Student: The target is the K Homology domain-containing protein from Emiliania huxleyi: PRVLKLLFPHNSCGVVMGRGGEFIRQLITATGASVRISQPSEMIVATQERVVTISGNVAAVDAAQDAIFQRM

The starting antibody Fv, with heavy (HC) and light (LC) chains each numbered sequentially, is: VH: EVQLQQSGPELVKPGASVKVSCKASGYTFTDYEYYWVKQSHGKSLEWIGYIIAVRGHTSYNQKFKGKATLTVDKSSSTAFMHLNSLTSEDSAVYYCARRYSGRYSYIDYWGQGTSVTVSS VL: DIVLTQSPASLAVSLGQRATISCKASQSLDDDDDYTLNWYQQKPGQPPKLLIYAASNLASAIPARFSGSGSGTDFTLNIHPVQEEDAATYYCQQLSFDNVTFGGGTKLEIK

In silico complex, binder last:
């Protein structure tokens, strides 16, 4: 098991999630990774970043990270 | 015909547990995600959580973490919600529902609801 | 969490007239977080039924007398002309990846 936390600019999270969260949902289905994204109210104020947490086995987490960065 | 058939009403005592079932028919169960929603008498709807059927991935409303557990049985095309340590505040109608995911996302089909009554 | 505040809590409308229901979000539902705002109708003893999705799109098999509009924090459901079968409670709902909230509901009565 692995947990990866990424910091993304608040204004980029919509691209990562996709319309209605569709990209992230497809990603979970394809890789088996669990993905959570912090709420806008929990944003890191100093940098205006939100936390994306990816967890699962190593292969799942690696695949999910790659897909997210490829989408960016 | 898309259908979500929920298990029947439950009358239970405080401290007990209940498991509500939601059987899907008319489509491929594992292609969808299942939401659970609570509606207390005379009150609005509260989202409990959802489960992505193919992978078993869950997401919970913080209010219901520790109270509700969502599972699926792919072989019977059935989603389940387990509620533990029941109190009178858990008395409500509970709905399962299917999320449509396409160009737009919304909840397109709802089960008929399961009444849970907690009384001493 | 996003709070959705509906107004009015109840209204009574004559047959053939217009019912207007408001839903205000505690923060903007702009596309950058991919929130969607949906509307549901619920009659006593029945589950909710989808009317409008993504603020203004009419759901399948829903009559054209239902319409939705709005963006940002302010959303509106209109029913015109109101018919007998429209007596129900109406809920707005926001939906995102892992955040779902409902408004408090608006009860429509036909007078």
């Amino acid at each position: 098991p692995r947990v990866l936390k990424l910091l993304f600019p608040h204004n980029s999270c919509g691209v990562v999630m996709g319309r209605g969260g569709e990209f992230i949902r497809q990603l979970i289905t394809a890789t088996g990774a669990s993905v959570r994204i912090s709420q806008p109210s929990e944003m890191i104020v100093a940098t205006q970043e939100r936390v994306v947490t990816i967890s699962g086995n190593v292969a799942a987490v690696d695949a999910a990270q790659d897909a997210i960065f490829q989408r960016m | 015909e898309v259908q979500l058939q929920q298990s029947g009403p439950e009358l239970v005592k405080p401290g007990a547990s209940v498991k509500v079932s939601c059987k899907a028919s008319g489509y491929t169960f594992t292609d969808y995600e299942y939401y659970w929603v609570k509606q207390s008498h005379g009150k609005s709807l509260e989202w409990i959580g959802y489960i992505i059927a193919v992978r078993g991935h869950t997401s919970y409303n913080q209010k219901f973490k520790g109270k509700a557990t969502l599972t699926v049985d792919k072989s019977s095309s059935t989603a389940f919600m387990h509620l533990n340590s029941l109190t009178s505040e858990d008395s409500a109608v509970y709905y399962c529902a299917r999320r449509y995911s396409g160009r737009y996302s919304y909840i397109d089909y709802w089960g008929q609801g399961t009444s849970v009554t907690v009384s001493s | 969490d996003i709070v959705l505040t509906q107004s009015p809590a109840s209204l009574a409308v004559s047959l053939g007239q217009r019912a207007t229901i408001s839903c205000k979000a505690s923060q903007s539902l702009d596309d950058d977080d991919d929130y969607t705002l949906n509307w549901y109708q619920q009659k006593p003893g029945q589950p909710p039924k989808l009317l409008i999705y993504a603020a203004s799109n009419l759901a399948s098999a829903i009559p054209a007398r239902f319409s939705g509009s709005g963006s940002g924090t302010d959303f509106t459901l209109n029913i015109h002309p109101v018919q007998e079968e429209d007596a129900a409670t109406y809920y707005c709902q926001q939906l995102s990846f892992d955040n779902v909230t409902f408004g408090g509901g608006t009860k429509l009565e036909i007078k």

Tutor: All structures and binding effects here are predictions rather than measurements, and may be mistaken.

Student: Is binding better after HC Ser101Phe, in CDR-H3, or not?

Tutor: The starting design has no reliable pose, so the serine's contacts are unknown. Predicted binding is worse. The variant can't be placed reliably either, leaving the cause open.

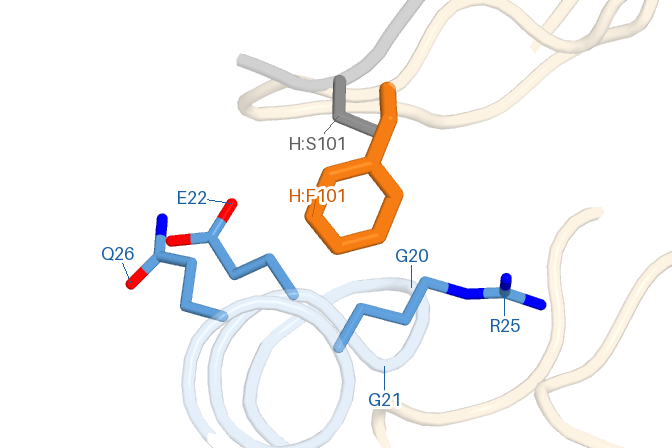
HC Ser101Phe, with the old side chain gray, the new one orange, and target residues including Glu22, Arg25 and Gln26 blue. Throughout, dashed lines are the polar contacts of just the one model drawn; the text follows the consensus of the predictions, so the two can differ.

Student: Will HC Arg55His, in CDR-H2, let the binder engage the target more strongly?

Tutor: The arginine's partners are likewise unknown. No, less strongly, by prediction. Histidine is shorter and mostly uncharged, but without a dependable pose neither difference can be blamed.

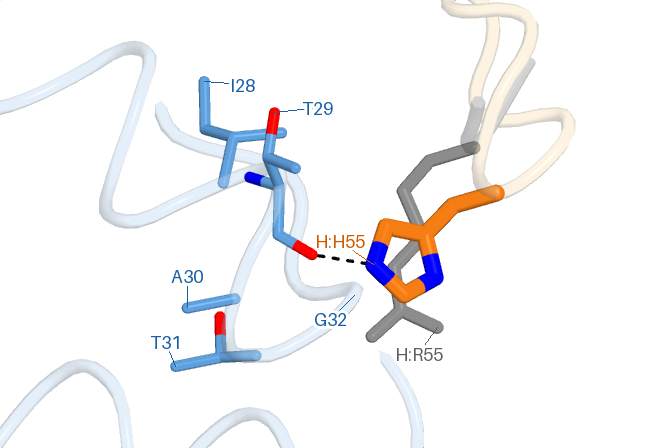
HC Arg55His, with target residues Ile28 through Gly32.

Student: Should LC Phe97Glu, in CDR-L3, bind worse than the current lead?

Tutor: We can't yet tell what the ring touches. Yes, it is expected to bind worse. Trading a hydrophobic ring for a charge may be costly, though this pose is also uncertain.

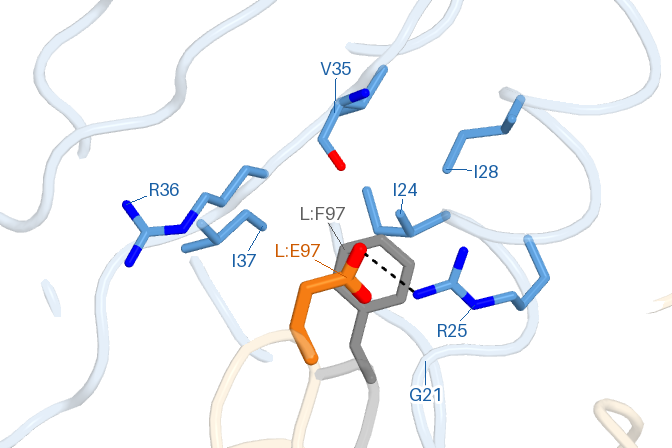
LC Phe97Glu, with target Ile24, Arg25, Ile28 and Val35.

Student: How does HC Ser105Asp, in CDR-H3, affect affinity?

Tutor: This serine has no assignable contacts either. Predicted affinity decreases, with no trustworthy structure to explain why. The starting design remains the current lead.

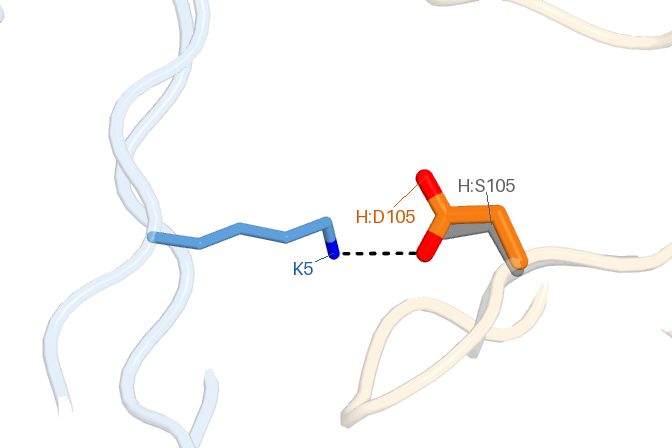
HC Ser105Asp and target Lys5, with the old binder overlaid on the new pose.

Student: Is binding better after LC Asp34Glu, in CDR-L1?

Tutor: The aspartate's contacts are undefined at this step. Not better; predicted binding is about unchanged, so the edit isn't kept. The glutamate rests against target Met17 and forms a salt bridge with target Arg50, yet those contacts bring no clear advantage.

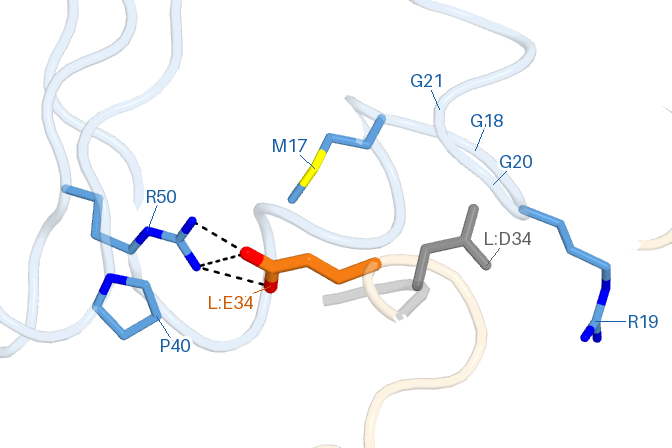
LC Asp34Glu, with target Met17, Gly20, Gly21 and Arg50.

Student: Will LC Asp98Gln, in CDR-L3, make the binder engage more strongly?

Tutor: This aspartate also lacks a settled position on the target. Yes, far more strongly in the prediction, and this becomes the current lead. The glutamine hydrogen-bonds to the backbone of target Ile37, in a strand. Its longer, neutral amide can both donate and accept hydrogen bonds, which probably suits exposed backbone better than a carboxylate does.

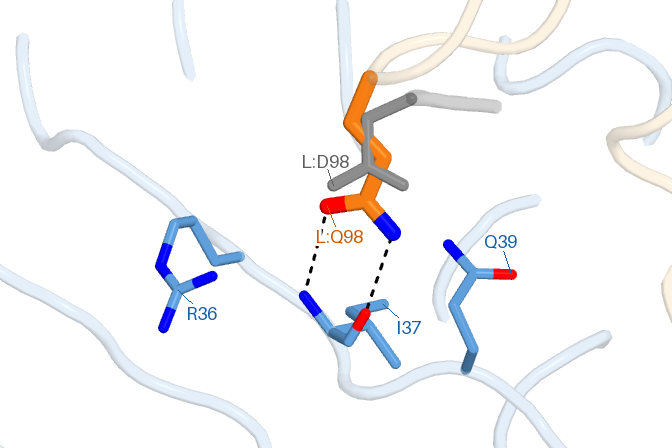
LC Asp98Gln, with target Arg36, Ile37 and Gln39.

Student: Should LC Asp34Trp bind worse than this new lead?

Tutor: The aspartate now lies against target Met17, Gly20 and Gly21, hydrogen-bonding to the Gly21 backbone. Yes, predicted binding is far worse. The variant has no reliable pose, perhaps because such a bulky ring can't fit against this glycine-rich loop.

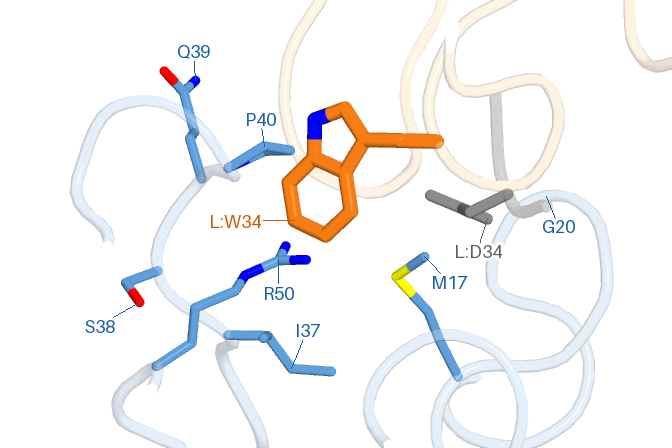
LC Asp34Trp, with target Met17, Gly20, Pro40 and Arg50.

Student: Evaluate the effect on affinity of HC Arg103Asp, in CDR-H3.

Tutor: The arginine leans on target Arg19, despite their like charges. Computed affinity decreases. The aspartate only grazes target Glu22 and Gln26. The heavy chain gains hydrogen bonds to target Gln26 and Arg36, but CDR-L1 loses contacts with target Met17, Gln39 and Pro40. The acid may simply exchange one repulsion for another, near Glu22, while shifting the binder.

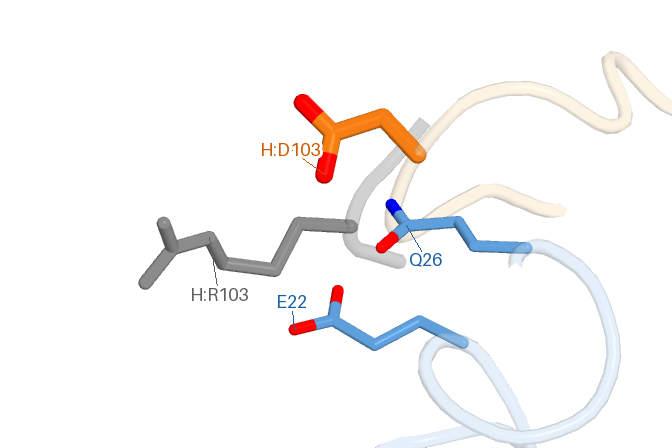
HC Arg103Asp and target Glu22 and Gln26, with the old binder overlaid on the new pose.

Student: Is binding better after LC Asp34Ala, or not?

Tutor: Again, the aspartate touches target Met17, Gly20 and Gly21. It's predicted to be worse. Alanine keeps only Met17, and the LC Ser96 backbone loses its hydrogen bond to target Arg25. A methyl group cannot hydrogen-bond to the glycine loop, which probably contributes.

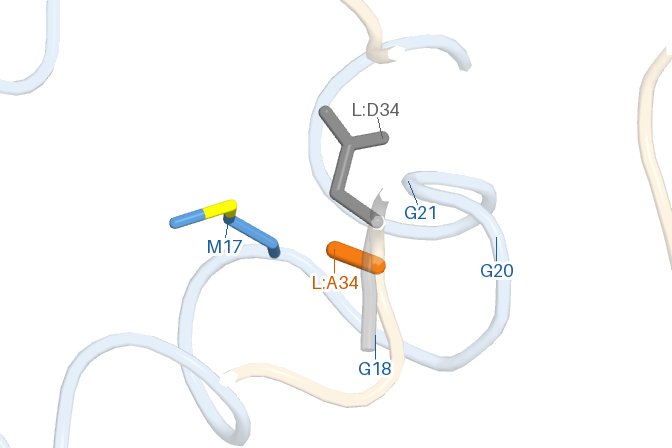
LC Asp34Ala, with target Met17, Gly18, Gly20 and Gly21.

Student: Will LC Asp34Gln, replacing that same loop-binding aspartate, give stronger engagement?

Tutor: No, modelled engagement is weaker. Glutamine merely brushes target Gly18, Gly20 and Gly21, and nearby LC Asp32 loses its salt bridge to target Arg50. Since only glutamate is tolerated here, albeit in the starting design, negative charge may matter alongside fit.

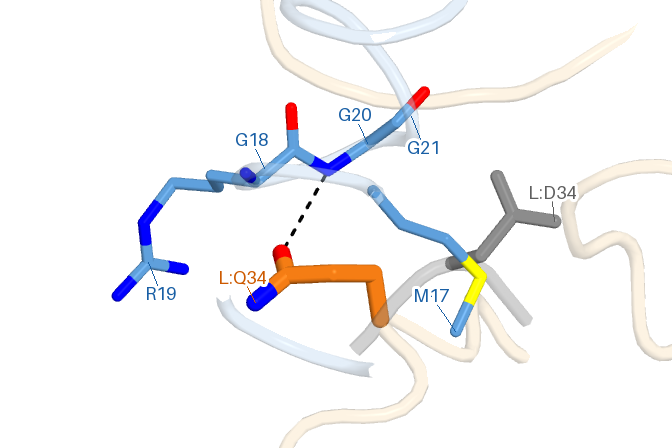
LC Asp34Gln, with target residues Met17 through Gly21.

Student: Should the HC His57Phe variant, in CDR-H2, bind worse than the current lead?

Tutor: The histidine contacts target Ile28 and Ser34, hydrogen-bonding to the serine. No, it is predicted to bind better, and the edit joins LC Asp98Gln in the current lead. Phenylalanine gives up that bond but keeps both neighbours and reaches target Arg36. The HC Thr58 backbone gains a hydrogen bond to Arg36, and HC Arg55 meets Ile28, although CDR-L1 loses contacts, including the LC Asp32 salt bridge. A more hydrophobic ring plausibly sits better between helix and strand.

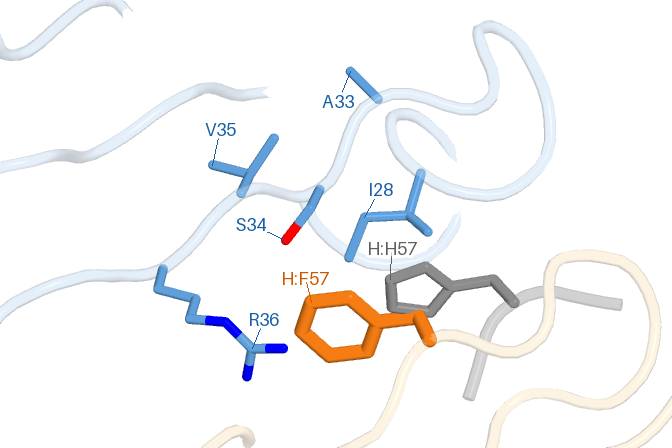
HC His57Phe, with target Ile28, Ser34 and Arg36.

Student: What does HC Arg99Leu, in CDR-H3, do to affinity?

Tutor: The arginine hydrogen-bonds to the backbone of target Gly20 and lies against the similarly charged target Arg25. There is no discernible effect on predicted affinity, so arginine stays. Leucine still touches Arg25, but the Gly20 bond goes, as do those from LC Asp33 and LC Asp34 to the same loop. Relief from repulsion may offset those losses.

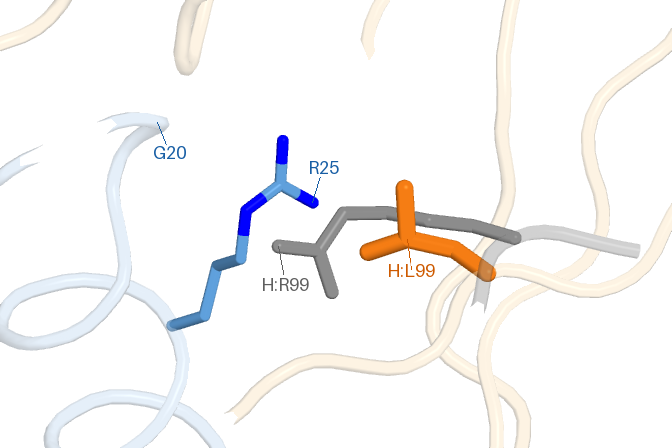
HC Arg99Leu, with target Gly20 and Arg25.

Student: Is binding better after HC Gly102Thr, also in CDR-H3?

Tutor: The glycine makes no consistent contact with the target. Better, yes, according to the prediction, and the edit is carried forward. Threonine nestles against target Gln26 and Thr29, and its backbone hydrogen-bonds to Gln26. The HC Tyr104 backbone also gains a bond to target Glu22. A small branched side chain probably fills space along the helix and steadies the binder's loop.

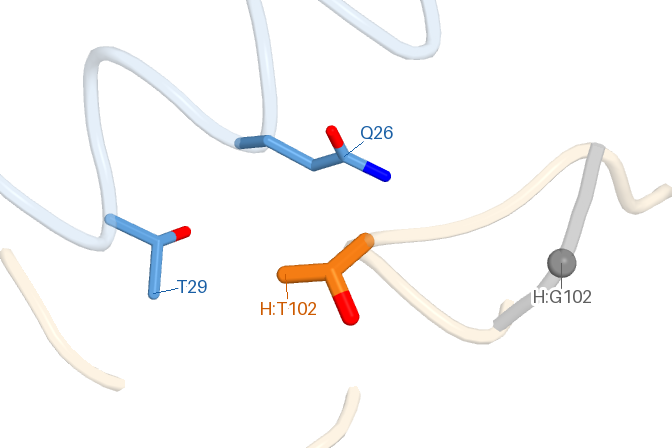
HC Gly102Thr and target Gln26 and Thr29, with the old binder overlaid on the new pose.

Student: Will LC Phe97Gln let the binder hold the target more strongly?

Tutor: In the current lead, the ring sits among target Met17, Ile24, Arg25 and Ile28. No, far less strongly, as modelled. Glutamine touches target Gly21, Ile24 and Arg25 but loses Met17 and Ile28. This largely hydrophobic patch seems to need a nonpolar partner, which would also fit the earlier glutamate result at this position.

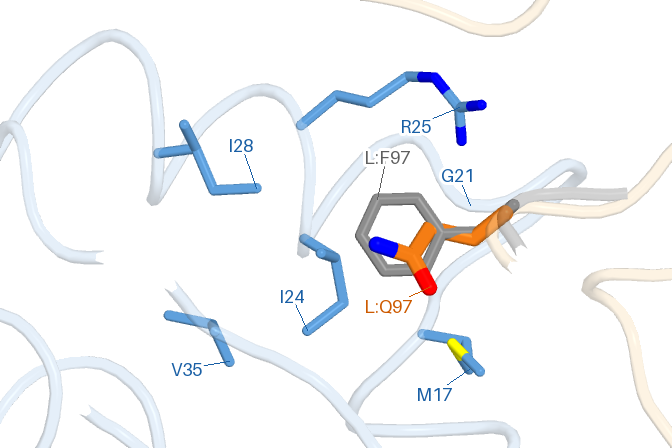
LC Phe97Gln, with target Met17, Gly21, Ile24, Arg25 and Ile28.

Student: Should HC Tyr104Asn, in CDR-H3, bind worse than the current lead?

Tutor: The tyrosine rests on target Arg19, and its backbone bonds to target Glu22. No, predicted binding is about the same, and tyrosine stays. Asparagine preserves both interactions and also presses against Glu22, while HC Arg55 loses contact with target Ile28. The ring appears dispensable, perhaps because the hydrogen bond comes from the backbone.

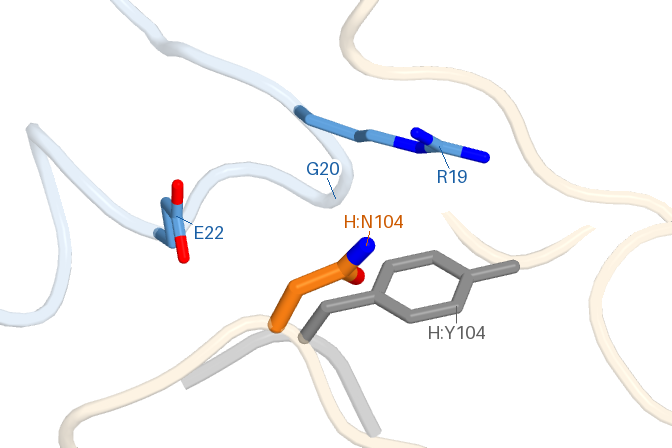
HC Tyr104Asn, with target Arg19, Gly20 and Glu22.

Student: Which design comes out best overall?

Tutor: The one carrying LC Asp98Gln, HC His57Phe and HC Gly102Thr. It has a confidently modelled interface and is predicted to bind far better than the start. Its sequence is: VH: EVQLQQSGPELVKPGASVKVSCKASGYTFTDYEYYWVKQSHGKSLEWIGYIIAVRGFTSYNQKFKGKATLTVDKSSSTAFMHLNSLTSEDSAVYYCARRYSTRYSYIDYWGQGTSVTVSS VL: DIVLTQSPASLAVSLGQRATISCKASQSLDDDDDYTLNWYQQKPGQPPKLLIYAASNLASAIPARFSGSGSGTDFTLNIHPVQEEDAATYYCQQLSFQNVTFGGGTKLEIK

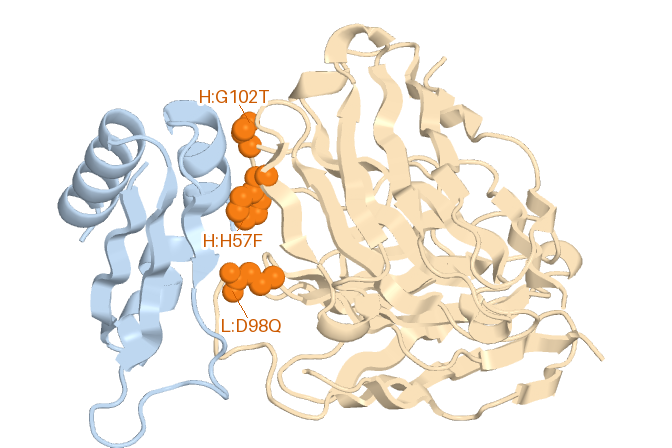
The whole final complex, with the target pale blue, the binder pale orange, and side chains that differ from the start as orange spheres.

Student: So what does this target want from a binder?

Tutor: The predictions favor a hydrophobic centre surrounded by hydrogen bonds, many involving backbone. LC Phe97 covers target Met17, Ile24 and Ile28, with HC Ile52 and HC Phe57 also closing around Ile28. Beside them, HC Glu33 forms a salt bridge with target Arg25, and HC Tyr35 hydrogen-bonds to it.

Around that centre, they favor a neutral amide at LC 98 for the target's Ile37 backbone, a small branched residue at HC 102 against the helix, and an acid at LC 34 beside the glycine loop. Arginine is preferred to histidine at HC 55, where it reaches the backbone of target Thr29 and Ala30. HC 99 and HC 104 look more forgiving, though each is judged on one substitution.

They argue against polar replacements for LC Phe97, bulky or neutral replacements for LC Asp34, aspartate at HC 103 or HC 105, and phenylalanine at HC 101.